Swaps in a nanobody against a Latilactobacillus DUF2513 protein

Target, a DUF2513 domain-containing protein from Latilactobacillus (possibly one domain of it): MKLNHDCVRDVLLEIESFPLRDFPLQLADLKKTPDQYSLEDTVYSLQQLMDAGYITGTCKMDFAGNYMLIIRTITWEGNKFLDNIRNPKIWSETTTTVAKKVGNASLNILSSVASKLITSSLGL

Starting nanobody: QVQLVESGGGSVQAGGSLRLSCAASGNIGSIGIIGWFRQAPGKEREGVAALDFDEDYAYYADSVKGRFTVSLDNAKNTVYLQMNSLKPEDTALYYCAAILRKPFIVLGDESYYAYWGQGTQVTVSA

Predicted complex (target, then binder):
């Protein structure tokens, strides 16, 4: 299944919008991202974020094929990633640059491209 | 190493009850989930119930929901499968199996289960 990078960004932003007392989140708590991208893209994005170490949690498929998914926290590395890709203008330029030059890239490369665009804009 | 030993199988008439036991020994602190599978004659083995120890939550296949209940006795390191309102189609060899803690799990997929018991026979006559 192909990873939707916009879905990854938007689900991480949705997770961040919850106050600490609401954690751990369940999949049903996420109202925006599954409606915009589909449930399947949302779950795949969450699994990839967990595998990358950007969020902590668990994902189970029950006997009927339903997802039981728990999100506990955004990690230090997850917050660094999110801060690089948070600005919509930076993100649009990041994804456009990657698409034009190489077609696709990993999350850590997208983060690095976004970080470079940020430092350029600051004159660093 | 983890060892799992089932017991409590037997023969009952339809509408009856049985309680299966899955006694765990060895490095049991590493277990995240104990699941129950069954294999009827001529059929593929299928998952029927599971207990998640970290969430303290039980999962059931639709075919047994409302009739079967999983529970844990911490003092004995034993998981029980209480089977009520038994039907002839519940006749099978029943296995318990264990999943070590992992971030992603498919409860019905046998490949996630690292340790298996030998099985106990349940026979339900009409």
């Amino acid at each position: 299944m192909k990873l939707n990078h916009d879905c990854v960004r938007d689900v991480l932003l949705e997770i961040e919008s919850f106050p600490l007392r609401d954690f751990p989140l369940q999949l049903a708590d996420l109202k925006k991202t599954p409606d915009q991208y589909s449930l399947e893209d949302t779950v795949y994005s969450l699994q990839q974020l967990m595998d990358a170490g950007y969020i902590t949690g668990t994902c189970k498929m029950d006997f009927a094929g339903n997802y039981m998914l728990i999100i506990r926290t955004i990690t230090w590395e997850g917050n660094k990633f999110l801060d690089n890709i948070r600005n919509p203008k930076i993100w649009s330029e990041t994804t456009t640059t990657v698409a034009k030059k190489v077609g696709n890239a990993s999350l850590n490369i997208l983060s690095s491209v976004a970080s470079k665009l940020i430092t350029s804009s600051l004159g660093l | 190493q983890v060892q799992l030993v089932e017991s409590g199988g037997g023969s009952v008439q339809a509408g009856g009850s049985l309680r299966l036991s899955c006694a765990a020994s060895g490095n049991i602190g590493s277990i995240g989930i104990i699941g129950w599978f069954r294999q009827a004659p001529g059929k593929e083995r299928e998952g029927v119930a599971a207990l998640d120890f970290d969430e303290d939550y039980a999962y059931y296949a639709d075919s047994v929901k409302g009739r079967f209940t999983v529970s844990l006795d911490n003092a004995k390191n034993t998981v029980y499968l209480q089977m009520n309102s038994l039907k002839p189609e519940d006749t099978a060899l029943y296995y318990c199996a264990a999943i070590l803690r992992k971030p992603f799990i498919v409860l019905g997929d046998e490949s996630y289960y690292a340790y298996w018991g030998q099985g106990t026979q349940v026979t339900v006559s009409a």

The site on the target comprised helical residues Gln47, Met50 and Asp51, strand residues Cys59 to Asp62 and Met68, and loop residue Phe63. In the starting model, the nanobody's CDR3 ran along that strand, with backbone hydrogen bonds from Pro103, Ile105 and Leu107. In CDR2, Asp52 and Glu55 formed salt bridges with target Lys60, while Ala50 and Tyr59 rested against target Phe63. Numbering is sequential along each chain, with no antibody scheme.

All structures and outcomes here were computed, and none was checked by experiment. Each mutant was built on the running best and compared with it.

1. Phe104 to His, in CDR3, was predicted to be tolerated, with no clear change. Like the phenyl ring, the imidazole lay against target Gln47 and Cys59, and it added a hydrogen bond to target Asp51. That bond brought no evident gain, and the starting design remained the running best.

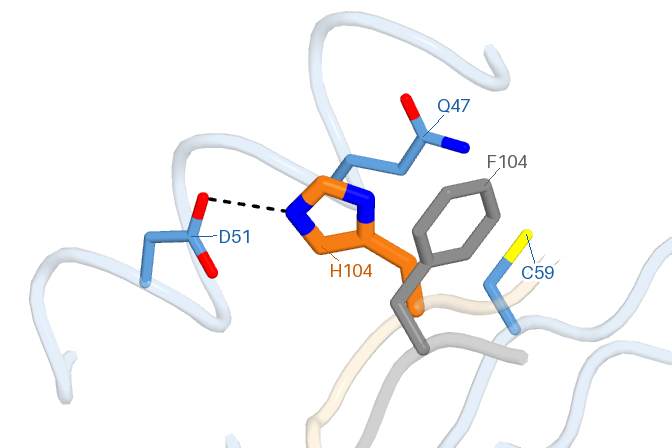
Phe104 to His beside Gln47, Asp51 and Cys59, with the old side chain gray, the new one orange and target residues blue. Dashes in these pictures mark polar contacts in a single prediction; the discussion ignores those that don't recur across predictions.

2. Glu55 to Arg in CDR2, with Phe104 to Tyr and Ile105 to Val in CDR3, was predicted to bind worse. Tyr104 and Val105 kept their predecessors' contacts, and Val105 also touched target Lys60. Arg55 gave up the salt bridge to Lys60 and lay against target Ile70. Reversing a charge near a lysine was a plausible cause, though the swaps were not separated.

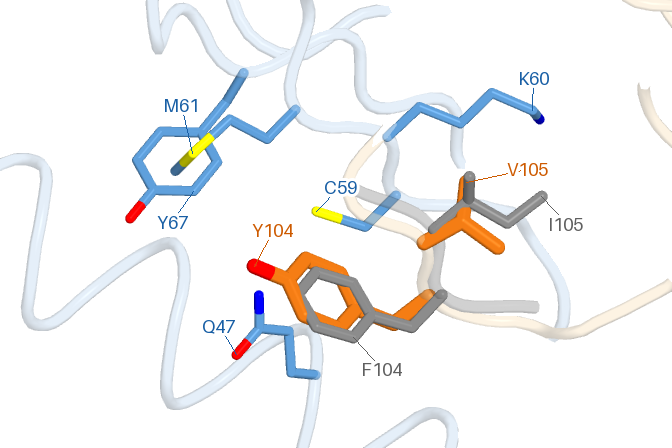
Ile105 to Val and Phe104 to Tyr, with target Gln47, Cys59, Lys60, Met61 and Tyr67.

3. Ala50 to Leu and Glu55 to Lys in CDR2, plus Gly108 to Tyr in CDR3, were strongly disfavored by the calculation. The mutant could not be placed reliably on the target. Ala50 had sat against target Phe63 and Gly108 had just grazed it, so larger side chains may have crowded that ring. Lys55 also put a positive charge where an acid had paired with target Lys60. Any of these could have contributed.

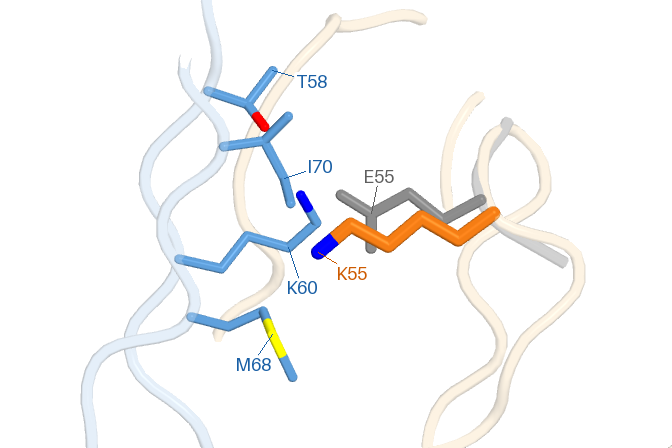
Glu55 to Lys, laid onto the earlier design's pose, with target Thr58, Lys60, Met68 and Ile70.

4. Ala50 to Val, on its own, was predicted to be severely damaging. No dependable binding mode emerged. Valine adds only two methyl groups to alanine, which suggested that the space between this CDR2 position and target Phe63 had little room to spare.

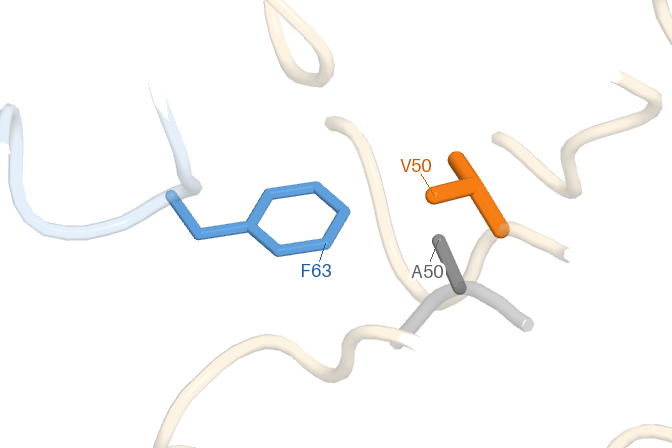
Ala50 to Val next to target Phe63.

5. With Pro103 to Asp in CDR3, predicted binding was about the same. The backbone hydrogen bond to target Cys59 survived, and nanobody Ile105 picked up a contact with target Lys60. A main-chain bond can be made by very different residues, which probably explained the tolerance. The swap was not kept.

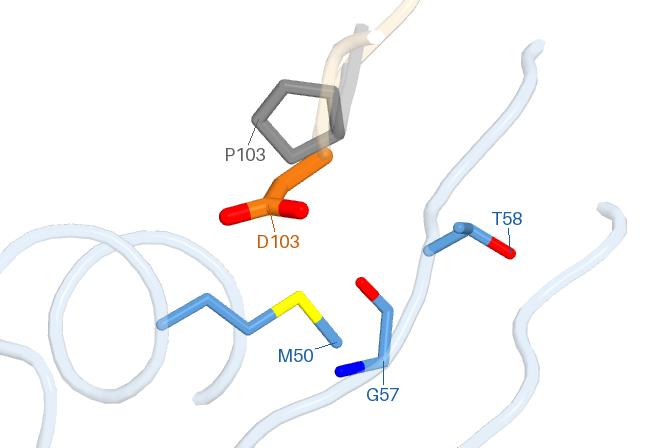
Pro103 to Asp, with target Met50, Gly57 and Thr58.

6. Lys102 to Arg in CDR3 made no appreciable difference to the calculation. The positive charge was conserved, and neither side chain touched the target consistently. The starting design stayed in place.

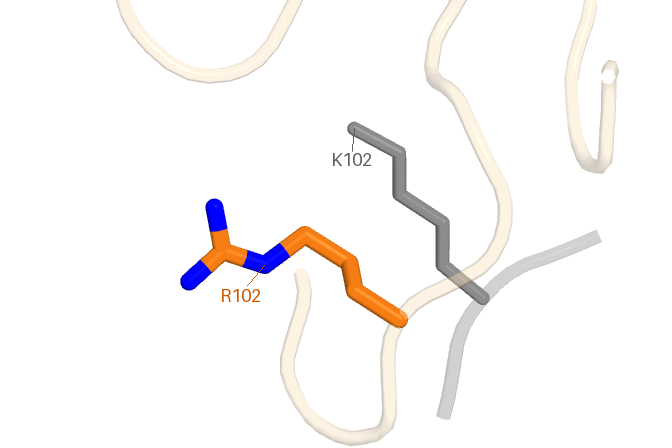
Lys102 to Arg, with no target residue close enough to be drawn.

7. Ile105 to Pro was predicted to bind better, and this mutant became the running best. Isoleucine had made backbone hydrogen bonds to target Cys59 and Met61. Proline, which has no amide hydrogen, kept only the Met61 bond and set its ring against target Lys60. Nanobody Phe104 now reached target Met50, while Ile33 and Asp52 no longer pressed against Lys60, and Tyr59 left target Asp62. Proline may have held CDR3 in a shape that suited the site well enough to outweigh those losses.

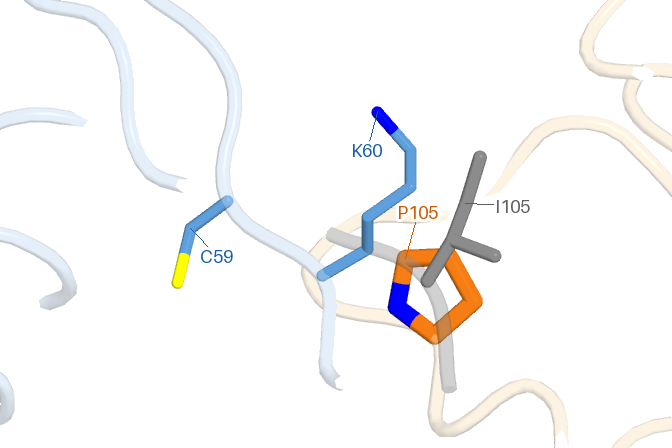
Ile105 to Pro, with target Cys59 and Lys60.

8. Predicted binding was much weaker after Phe104 to Thr. In the running best, the ring had covered target Gln47, Met50, Asp51 and Cys59, spanning helix and strand. The mutant gave no trustworthy complex, presumably because a short, branched side chain could not fill that space.

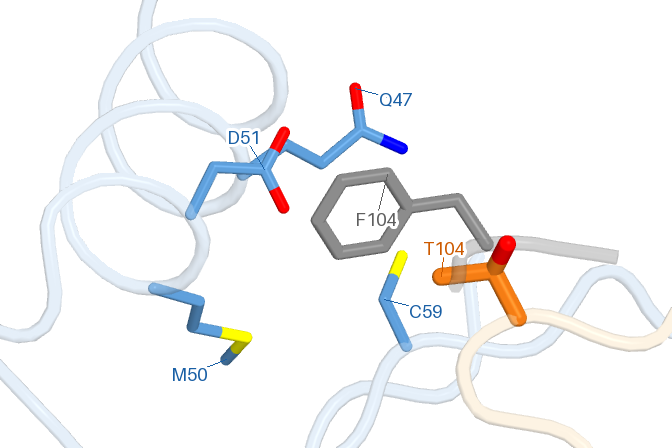
Phe104 to Thr, with target Gln47, Met50, Asp51 and Cys59.

9. The calculation heavily disfavored Glu55 to Ala and Tyr59 to Arg in CDR2, combined with Phe104 to Leu. It found no convincing way to dock the mutant. Glu55, which paired with target Arg72 in the running best, had lost its charge. Arg59 brought a positive charge to where tyrosine had touched target Lys60, Phe63 and Met68, and Leu104 lacked a flat ring. The individual effects could not be untangled.

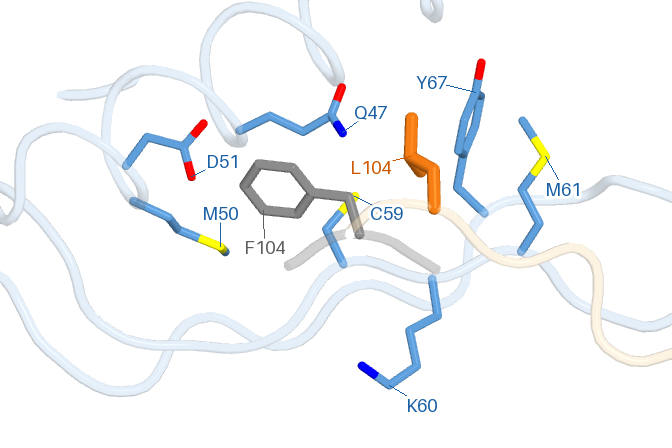
Phe104 to Leu, with target Gln47, Met50, Asp51, Cys59, Lys60, Met61 and Tyr67.

10. A mutant carrying Asp52 to Asn in CDR2, with Phe104 to Lys and Pro105 to Phe, was predicted to bind far worse. Its position on the target was left uncertain. Neutral asparagine could not replace the salt bridge to target Lys60, flexible lysine displaced the ring at 104, and phenylalanine added bulk where proline had met Lys60. Each was a possible cause.

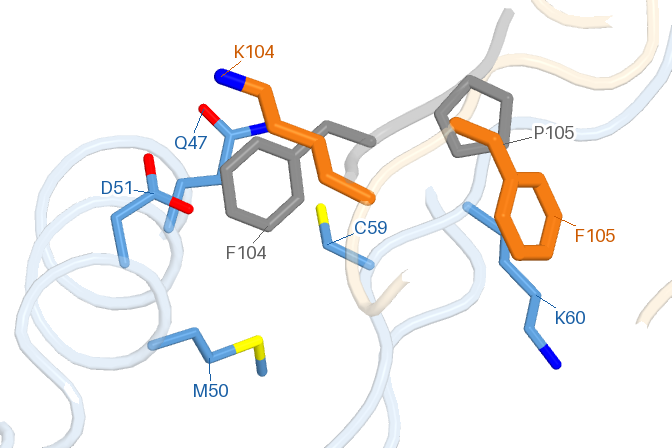
Phe104 to Lys and Pro105 to Phe, with target Gln47, Met50, Asp51, Cys59 and Lys60.

11. Pro105 to Gln weakened predicted binding. Glutamine restored the backbone hydrogen bond to target Cys59 and still touched Lys60. The earlier contacts of nanobody Ile33, Asp52 and Tyr59 returned, while Phe104 lost target Met50. This largely reversed the changes of mutant 7, suggesting that the loop shape set by proline mattered more than the recovered contacts.

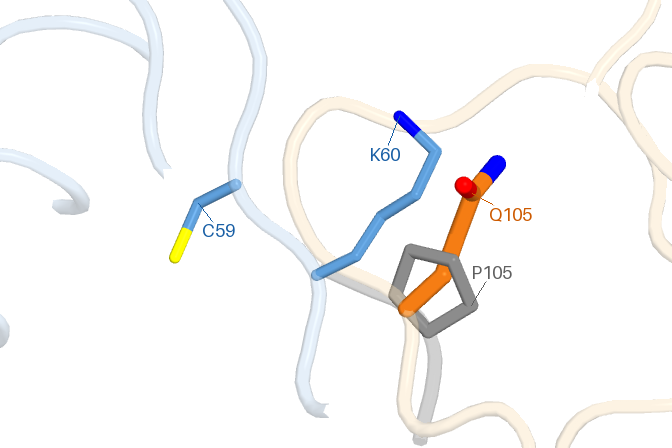
Pro105 to Gln, with target Cys59 and Lys60.

12. Glu55 to Asp and Tyr57 to Val in CDR2, together with Phe104 to His, were predicted to be advantageous, and all were carried forward. The shorter acid at 55 paired with target Lys60 instead of Arg72. His104 lay against target Gln47, Met50 and Cys59 and hydrogen bonded to Asp51 and the backbone of Gln47. Position 57 had no lasting target contact before or after. The new polar contacts may have helped, but no swap could be credited alone, and His104 had been neutral in mutant 1.

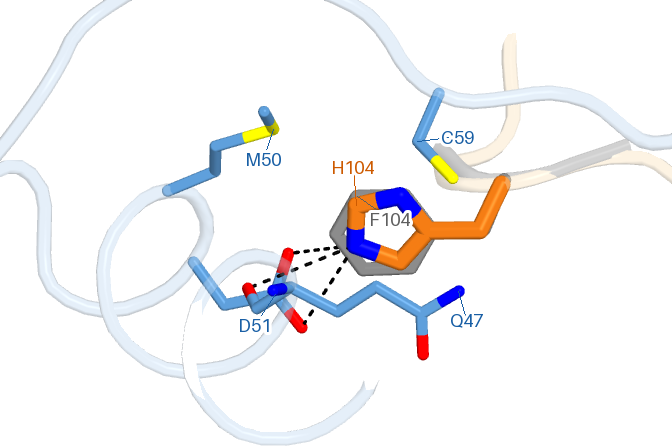
Phe104 to His, with target Gln47, Met50, Asp51 and Cys59.

13. Val106 to Leu in CDR3 was predicted to be very damaging. Both side chains rested on target Met61, so the contacts did not explain the drop. Valine's branching close to the backbone favors an extended chain, and the longer leucine may have fitted this strand-like stretch less well.

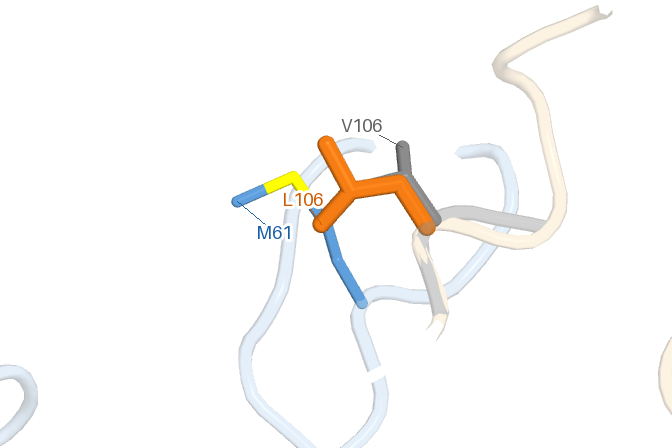
Val106 to Leu against target Met61.

14. Tyr59 to Ser was predicted to be tolerated, without a gain, and was not kept. Serine still touched target Phe63 but gave up tyrosine's contacts with Lys60 and Met68. Nanobody Leu107 gained contact with Lys60, and His104 traded contact with target Cys59 for closer contact with Asp51. The large CDR2 ring was apparently dispensable in this design.

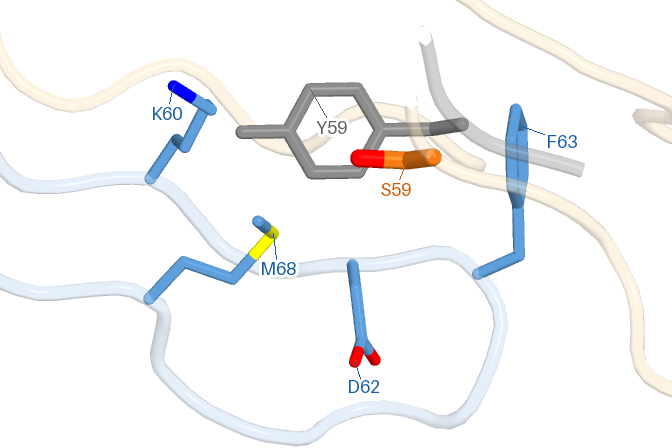
Tyr59 to Ser, with target Lys60, Asp62, Phe63 and Met68.

15. Lys102 to Arg, now on the design from mutant 12, was favored by the calculation and joined the running best. Again neither residue made a stable target contact, and the only change noted was that nanobody His104 no longer touched target Cys59. The contacts did not account for the gain. Since the same swap had been neutral in mutant 6, any benefit seemed to depend on the surrounding sequence.

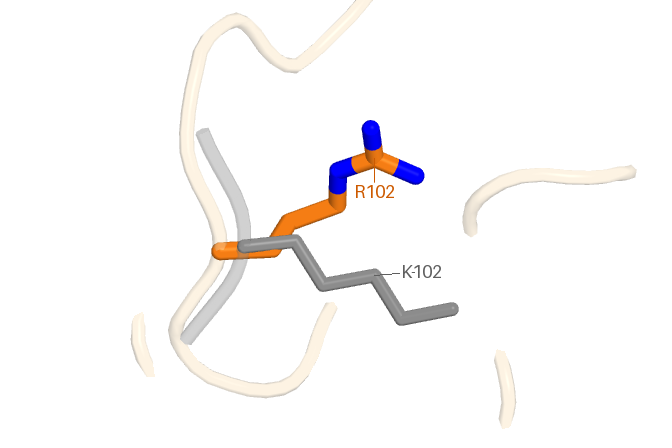
Lys102 to Arg, with no target residue near enough to show.

16. Pro105 to Ile, restoring the starting residue, made predicted binding much weaker. Ile105 and nanobody Pro103 both regained backbone hydrogen bonds to target Cys59. Pro103 also touched target Met50, and Tyr59 touched Asp62. However, His104 lost Met50 and its bond to the Gln47 backbone. As in mutant 11, removing proline appeared to pull the ring at 104 away from the target helix.

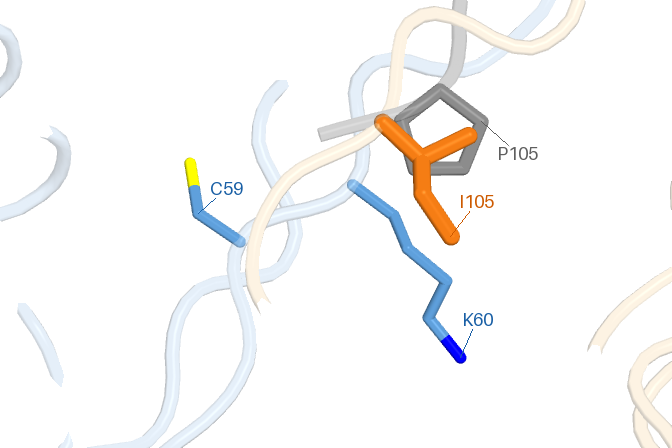
Pro105 to Ile, with target Cys59 and Lys60.

17. Leu107 to Val in CDR3 was sharply disfavored by the calculation. Valine kept both the backbone hydrogen bond to target Met61 and the contact with Phe63, and nanobody Tyr59 gained target Asp62. Those contacts offered no clear explanation, although the shorter side chain may have covered Phe63 less fully.

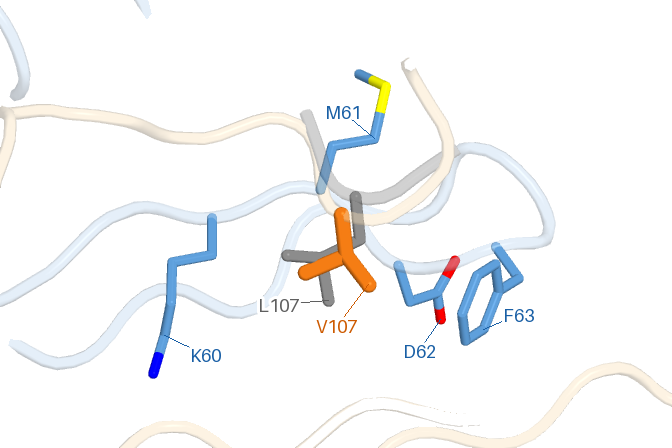
Leu107 to Val, with target Lys60, Met61, Asp62 and Phe63.

The best design overall was mutant 15, carrying Glu55 to Asp, Tyr57 to Val, Lys102 to Arg, Phe104 to His and Ile105 to Pro. It was predicted to bind far better than the start, with a confidently modelled interface.

Final nanobody: QVQLVESGGGSVQAGGSLRLSCAASGNIGSIGIIGWFRQAPGKEREGVAALDFDDDVAYYADSVKGRFTVSLDNAKNTVYLQMNSLKPEDTALYYCAAILRRPHPVLGDESYYAYWGQGTQVTVSA

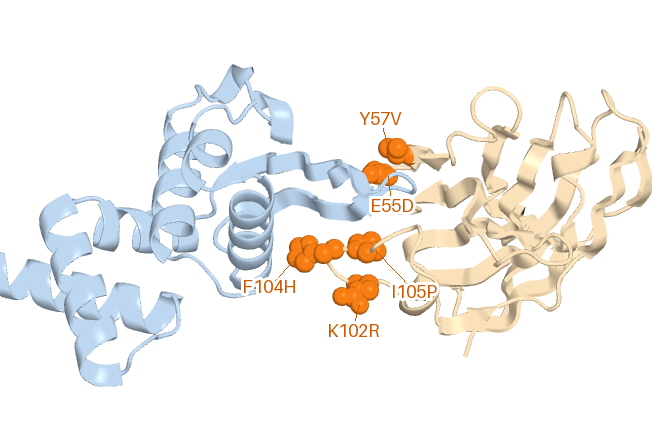
The whole final complex, with the target pale blue, the nanobody pale orange and side chains that differ from the start as orange spheres.

For this target, the predictions favored a CDR3 laid along the exposed strand, with backbone hydrogen bonds from nanobody positions 105 and 107 to target Met61. They favored proline at 105, even at the cost of bonding to target Cys59, and a flat ring at 104, either His or Phe, against target Gln47, Met50 and Asp51. Valine suited 106, over target Met61, and leucine suited 107, against target Phe63. In CDR2, the best model had a small Ala50 beside Phe63, and Asp52 and Asp55 paired with target Lys60. Positions 59 and 103 each tolerated a very different residue, and Arg102 helped only in the later design.

The predictions argued against enlarging Ala50, shrinking 104 to threonine, replacing Pro105, or making even conservative swaps at 106 and 107. Removing or reversing the negative charge at 52 or 55 also looked unfavorable, though this was only tried alongside other swaps. Extra hydrogen bonds and contacts did not by themselves mean stronger predicted binding.